Engineer: What surface does this minibinder cover on its target, a LUD domain-containing protein from Halobellus?

The target sequence is: MKTDSVDDFASSLSEAGGEYTRTTAREFETALSAAVELPAVGAPLGLDSVSLGGTDVQLPPTPRLLLEAETGVTRVHGGVIEHGSFVIRSDETGTEPVSLYPPKHVGVLRASDLHDDFDATASWLDGEFQSGRDSAVVATGASATADMGKIVDGVHGPQTVHAIILTDR

The 83-residue starting binder is: SRRLVLYIHVDPKKVKIIRFRKKNGEFTIDIYAKEEVAEEIAEQIREEYPDVEVEILKDDKGEAVVRVRQKKILLLAIPKEPQ

Here is the predicted structure of the unmutated complex.
Amino acid sequence: MKTDSVDDFASSLSEAGGEYTRTTAREFETALSAAVELPAVGAPLGLDSVSLGGTDVQLPPTPRLLLEAETGVTRVHGGVIEHGSFVIRSDETGTEPVSLYPPKHVGVLRASDLHDDFDATASWLDGEFQSGRDSAVVATGASATADMGKIVDGVHGPQTVHAIILTDR
Amino acid sequence: SRRLVLYIHVDPKKVKIIRFRKKNGEFTIDIYAKEEVAEEIAEQIREEYPDVEVEILKDDKGEAVVRVRQKKILLLAIPKEPQ
């Protein structure tokens, strides 16, 4: 894995107002604890080497937990190097609402999931839709939140975002 | 299968959330931005892609969503050199 790609992504993310931690699978729980503000809700990460089990992050997400949480913790399925964007695949475990509704989003991504730019991301999304997926989110930096729900069914982009980047994955 | 890629020119930091959805055979992209940015994006899309359905949904606090709908797969790209 090239450290140049991680450095470039982290730089772009920081310029978009996001925070990041580079870590390894072994040190993941320490990085997670430092990034999370409680109460925290999560969706399963779908990774072999790290999980939210045994942490202070509550699962599964329920509507009450989503409204009460300070932090949502999810897998991030891709990072867009050029813009510092998160690519988040929807699933049945609540990943999308957990990433959007709490005021802080902590996204866990593998260095191997970085894409160069939006064109590469569009190619990836095309494959996802052809395989039967029916939604995804691309989120760039922190967002204004409060009244998005009045526009489109309660979407509240997070006020702060933090990438935990697994450099050894 | 047929698909449409929308190319828009915008500072990517001004477009915080883009949601892609497929429902009932229709594809939707919702582009979240401040009202003035949303108006610029909608204008670009209407001019460059006249067959695409575009609307702007606004709130009373200056936030907006550009909603784009089409019967074929919709994707979005923001080229490296935005205007």

Analyst: It lies along a target strand and reaches over the neighboring helices and loops. All structures and binding effects here are computed predictions, not experimental findings.

Engineer: Each round mutates the baseline, the best binder so far. The binder's loop residue Lys13 rests against target Glu15. Does Lys13→Glu weaken or strengthen the association?

Analyst: It's predicted to weaken it. Glu13 finds no steady partner, and contacts elsewhere rearrange. A negative charge probably sits poorly beside Glu15.

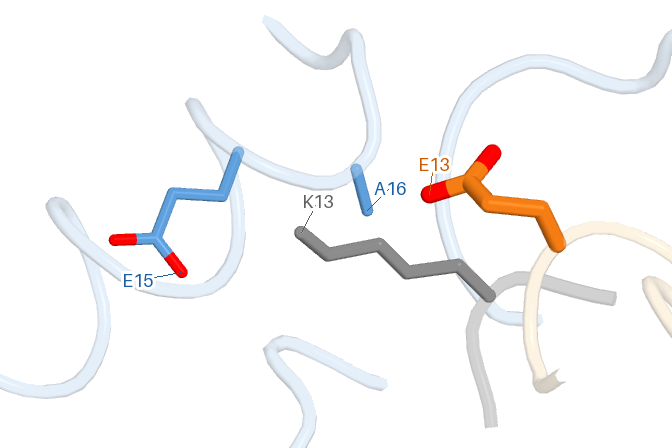
Lys13→Glu near target Glu15 and Ala16, with the old side chain gray, the new one orange and target residues blue. Here and below, any dashes link polar atoms that lie close in one sampled model; a bond that most other predictions lack is treated as absent in the text.

Engineer: On the binder's third strand, Tyr32 touches target Met148, Val152 and Val155. If I order Tyr32→His, should I expect better or worse binding?

Analyst: Worse, by prediction. His32 makes no lasting contact, the binder shifts, and its contacts with target Ile151 and Val152 drop out. The smaller, more polar ring may suit this hydrophobic loop less well.

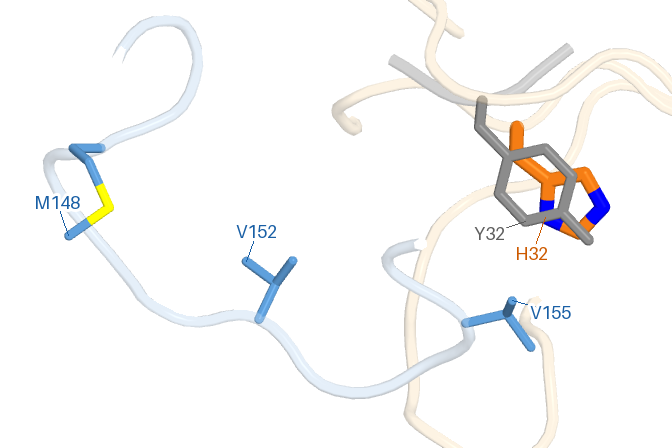
Tyr32→His with target Met148, Val152 and Val155.

Engineer: Back at binder Lys13, against target Glu15, would Lys13→Asn hurt binding?

Analyst: Yes, it's predicted to hurt. This variant can't be placed reliably on the target, so contacts offer no explanation.

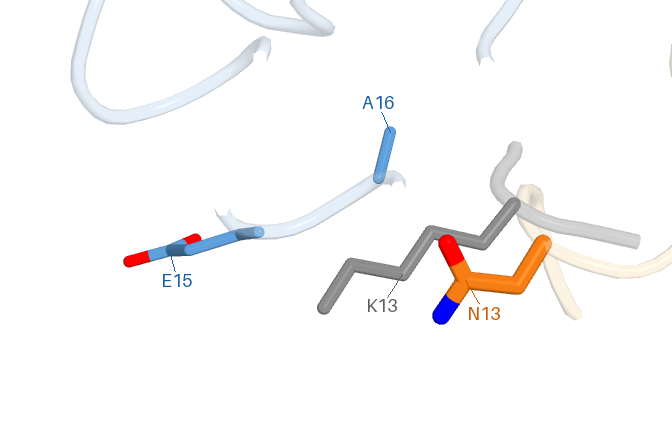
Lys13→Asn overlaid on the baseline's pose, near target Glu15 and Ala16.

Engineer: Could Tyr32→Val boost affinity, replacing the binder ring that meets target Met148, Val152 and Val155?

Analyst: No, predicted binding falls. Val32 reaches only Val155, and binder Arg19 and Phe20 also lose some packing. Valine is hydrophobic but probably too short here. The starting design remains the baseline.

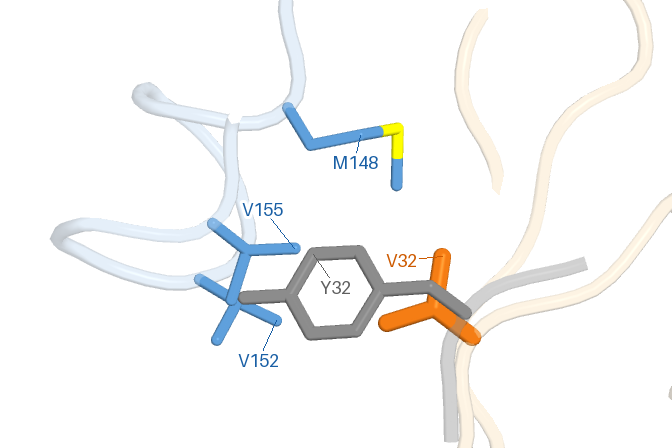
Tyr32→Val with target Met148, Val152 and Val155.

Engineer: Glu63, on the binder's fifth strand, leans on target Met148. Which bin does Glu63→Asn go in: stronger, weaker or no change?

Analyst: Stronger, as modelled, so it joins the baseline. Asn63 still touches Met148, so the contacts don't explain the gain. Removing a negative charge near target Asp147 may help.

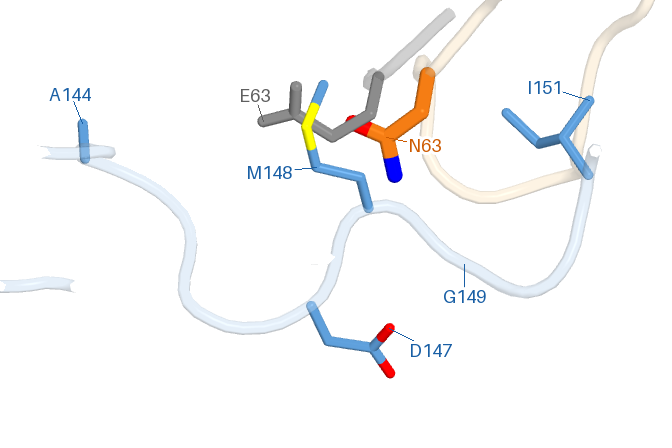
Glu63→Asn beside target Asp147, Met148 and Gly149.

Engineer: Tyr7, on the binder's first strand, hydrogen-bonds to target Asp119. Does Tyr7→Phe weaken or strengthen the association?

Analyst: It weakens it in the prediction. Phe7 only grazes Asp119, and the binder loses packing on target Phe118 and Leu125. The likely cause is the missing hydroxyl, which donated the hydrogen bond.

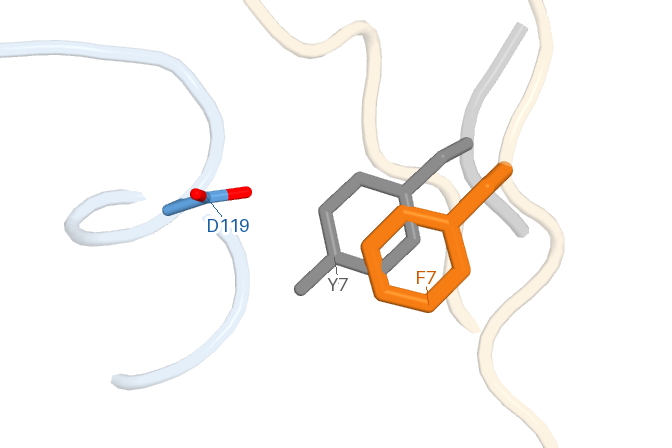
Tyr7→Phe beside target Asp119.

Engineer: On the binder's second strand, Phe20 nestles against target Leu125, Phe129 and Val138, and its backbone pairs with Ala136. Would Phe20→Ala bind better or worse than the baseline?

Analyst: Far worse, by prediction. Ala20 keeps the backbone bond and the Phe129 contact but loses Leu125 and Val138, and the binder's sixth strand repacks. A methyl group probably leaves much of this hydrophobic patch unfilled.

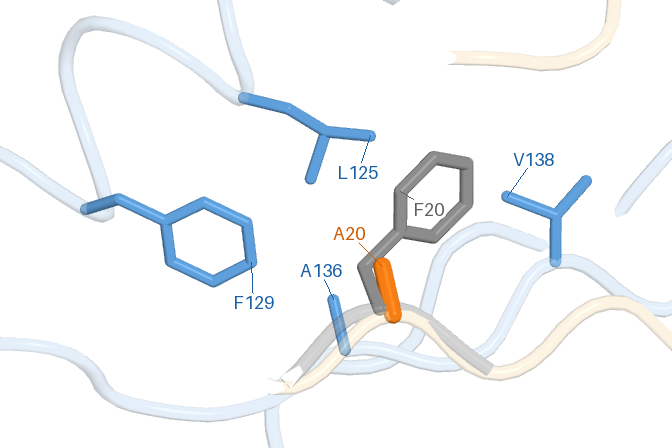
Phe20→Ala among target Leu125, Phe129, Ala136 and Val138.

Engineer: Arg3, on the binder's first strand, lies against target Asp126 and forms a salt bridge with it. Would Arg3→Lys hurt binding?

Analyst: No, it's predicted to help, and Lys3 is carried forward. It keeps both the packing and the salt bridge, so the contacts don't show why lysine is preferred.

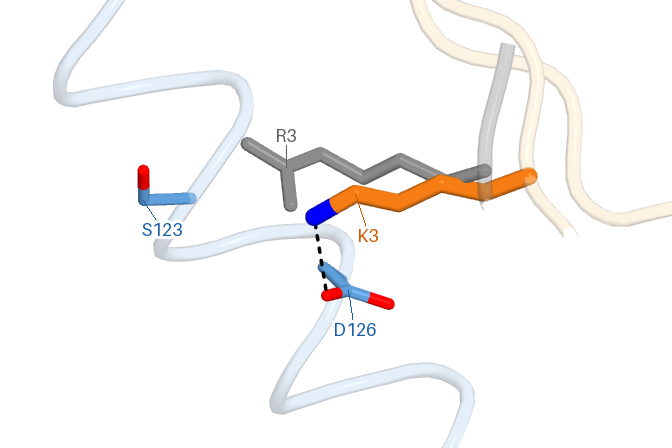
Arg3→Lys near target Ser123 and Asp126.

Engineer: The binder's loop residue Lys80 touches target Glu82. Could Lys80→Phe boost affinity?

Analyst: No, binding is expected to drop. Phe80 only brushes target Glu82 and His83. A flexible, positive side chain is presumably a better neighbor for the acid.

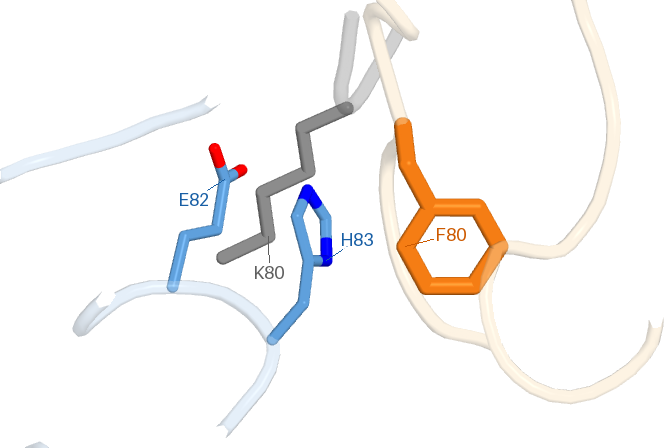
Lys80→Phe near target Glu82 and His83.

Engineer: Val15, in a binder loop, makes only glancing contact with target Thr140. How would you sort Val15→Ser: stronger, weaker or no change?

Analyst: Much weaker, as computed. Ser15 has no stable target contact. Some contacts appear elsewhere, but binder Lys3 loses its salt bridge, Lys13 leaves target Ala16, and Lys16 loses its hydrogen bond to target Ala142. Valine may hold the loop in shape, an indirect role.

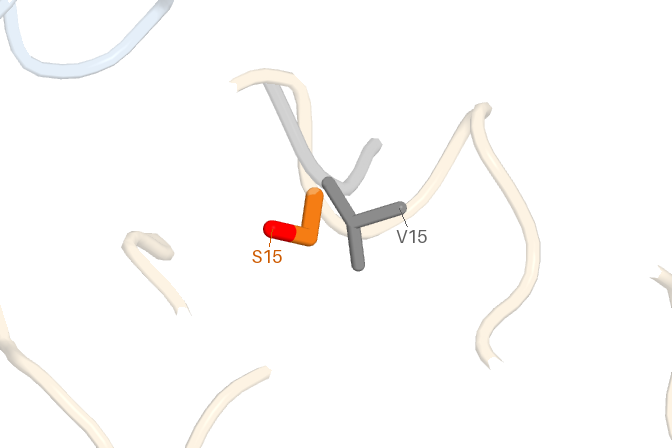
Val15→Ser, with no target residue close enough to draw.

Engineer: Ile18, on the binder's second strand, pairs backbone to backbone with target Val138. Does Ile18→Asp weaken or strengthen the association?

Analyst: It's predicted to weaken it greatly. The backbone bond survives, while binder Leu75 loses target Phe129, which hardly explains so large a drop. Aspartate favors strands less than isoleucine does, and its charge may be costly to shield from water here.

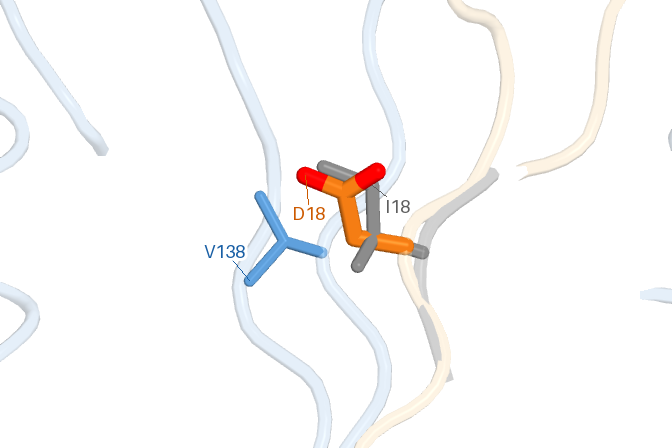
Ile18→Asp beside target Val138.

Engineer: The binder's loop residue Lys16 pairs its backbone with target Thr140, touches Ala142 and hydrogen-bonds to that alanine's backbone. If I order Lys16→Tyr, is binding likely to be better or worse?

Analyst: Far worse, in the prediction. Tyr16 keeps the Thr140 bond but trades Ala142 for packing on target Ser143 and Ala144. Among other shifts, binder Lys3 loses target Asp126. The ring probably can't reproduce lysine's hydrogen bond to the target backbone.

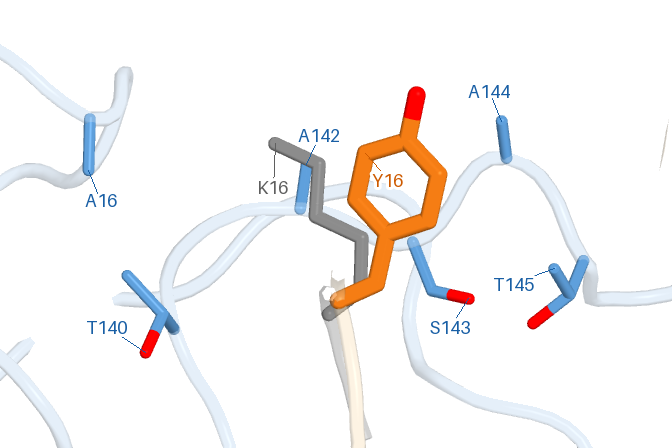
Lys16→Tyr near target Thr140, Ala142, Ser143 and Ala144.

Engineer: Binder Arg19, on the second strand, forms a salt bridge with target Glu96 and touches Val155. Binder Tyr32 meets target Met148 and Val155, and the binder's fourth-strand Leu57 skims target Ile151 and Val152. Would Arg19→Lys, Tyr32→Trp and Leu57→Met together hurt binding?

Analyst: No real effect is predicted, so the baseline stays. Lys19 keeps the salt bridge and touches target Val137, while Trp32 and Met57 make no steady contact. Gains and losses may cancel, but these can't be assigned to individual mutations.

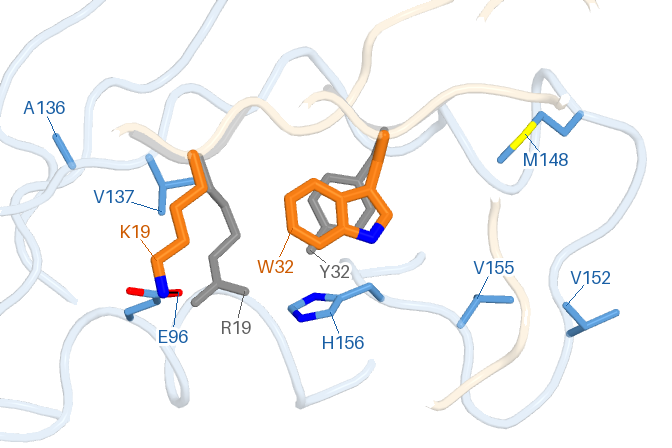
Arg19→Lys and Tyr32→Trp with target Glu96, Val137, Met148 and Val155.

Engineer: Could Leu57→Ile alone boost affinity, where the binder's leucine just skims target Ile151 and Val152?

Analyst: No, modelled binding stays level, and Leu57 remains. Ile57 sits more firmly on Val152, but apparently either hydrophobic side chain serves.

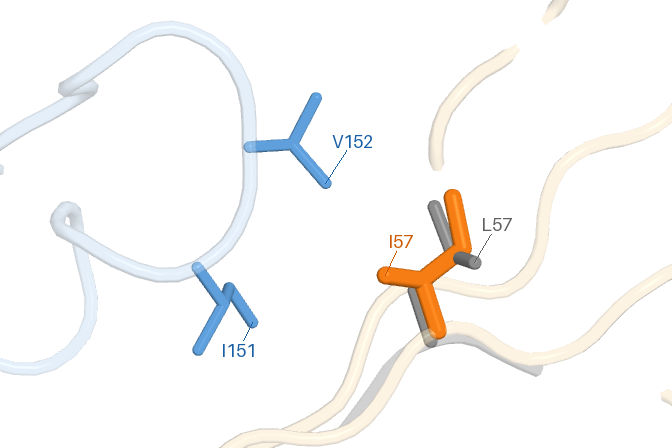
Leu57→Ile beside target Ile151 and Val152.

Engineer: Take binder Arg19 again, bridged to target Glu96 and touching Val155. Is Arg19→Met stronger, weaker or unchanged?

Analyst: Weaker, by prediction. Met19 lies against target Glu96, Val137 and Val155 but can't form a salt bridge. Binder Arg21 picks one up with Glu96, apparently without compensating, which suggests the positive charge belongs at position 19.

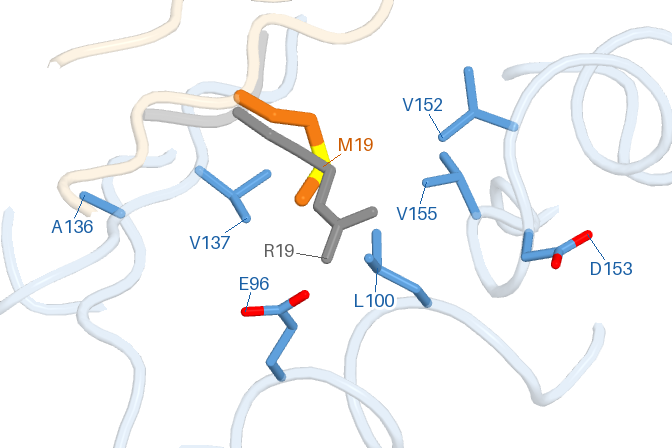
Arg19→Met among target Glu96, Val137, Asp153 and Val155.

Engineer: In the baseline, Lys13 touches target Ala16, Arg19 meets target Glu96 and Val155, and Asp59, on the fourth strand, rests on target Ile151. Do Lys13→Phe, Arg19→Lys and Asp59→Gly together weaken or strengthen the association?

Analyst: They're predicted to strengthen it, and all three enter the baseline. Phe13 lies against target Ala16 and Thr140. Lys19 bridges target Glu96 and Asp153 while keeping Val155, and Gly59 grazes target Val152. Binder Tyr32 gains a hydrogen bond to Asp153, and binder Asn63 gains one to the backbone of target Met148. Added packing and charge pairing may both contribute, but no single mutation can take the credit.

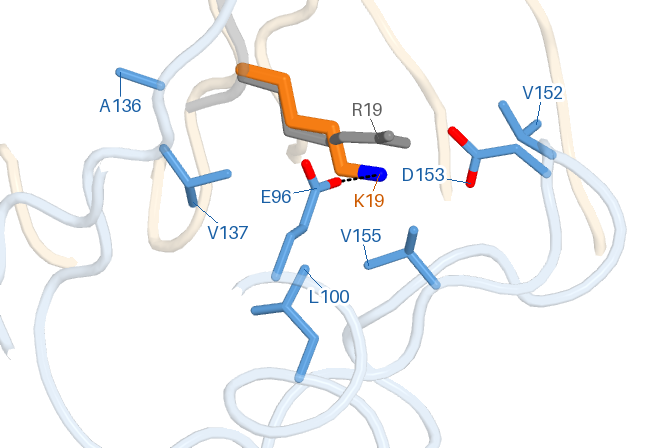
Arg19→Lys among target Glu96, Asp153 and Val155.

Engineer: Binder Tyr7 still hydrogen-bonds to target Asp119. Would a Tyr7→Arg variant bind better or worse?

Analyst: Neither, it's predicted to be about the same, so Tyr7 stays. Arg7 forms a salt bridge with Asp119, while binder Lys16 loses contact with target Ser143. Taken with the phenylalanine result, this suggests Asp119 wants a hydrogen-bond donor, charged or not.

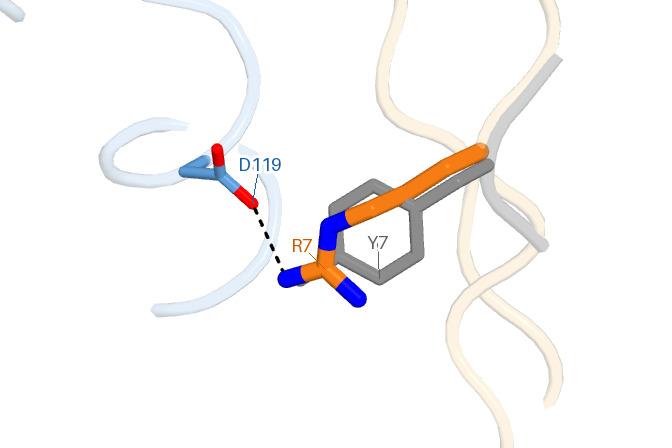
Tyr7→Arg beside target Asp119.

Engineer: Which design comes out best overall?

Analyst: The one carrying Arg3→Lys, Lys13→Phe, Arg19→Lys, Asp59→Gly and Glu63→Asn. It's predicted to bind far better than the start, with a confidently modelled interface.

Its sequence is: SRKLVLYIHVDPFKVKIIKFRKKNGEFTIDIYAKEEVAEEIAEQIREEYPDVEVEILKGDKGNAVVRVRQKKILLLAIPKEPQ

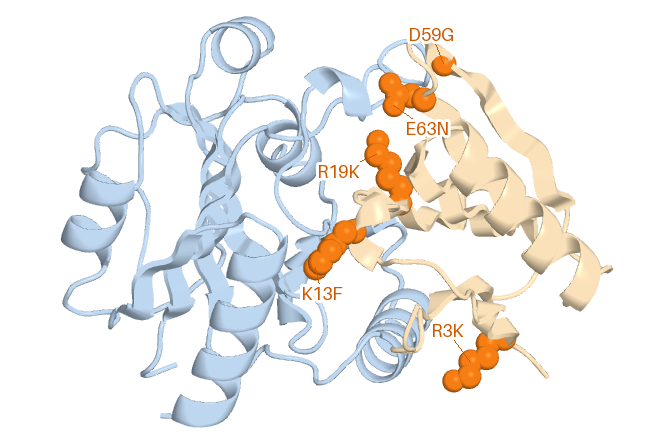
The final complex, with the target pale blue, the binder pale orange and side chains that differ from the start as orange spheres.

Engineer: So what does this target want from a binder?

Analyst: The predictions favor backbone pairing from binder positions 16, 18, 20 and 22 to target Thr140, Val138, Ala136 and Asp134. Side chains along that stretch matter too, since a mutation can keep its backbone bond and still fare far worse. The favored set is a large hydrophobic residue at 20, lysine at 16, and branched hydrophobic residues at 15 and 18. Alongside, binder Leu75 covers the target helix around Leu125 and Phe129.

Around that core, they favor partners for the target's acids: lysine at binder position 3 for Asp126, at 19 for Glu96 and Asp153, and at 80 for Glu82, plus a hydrogen-bond donor at 7 for Asp119. For the target loop from Met148 to Val155, they favor tyrosine at 32 and neutral asparagine at 63, while 57 accepts leucine or isoleucine. Binder Phe13 and Gly59 have support only in combination with Lys19.

The predictions argue against glutamate or asparagine at 13, smaller residues at 32, and removing the donor at 7 or the charge at 19 or 80. They argue most strongly against serine at 15, tyrosine at 16, aspartate at 18 and alanine at 20.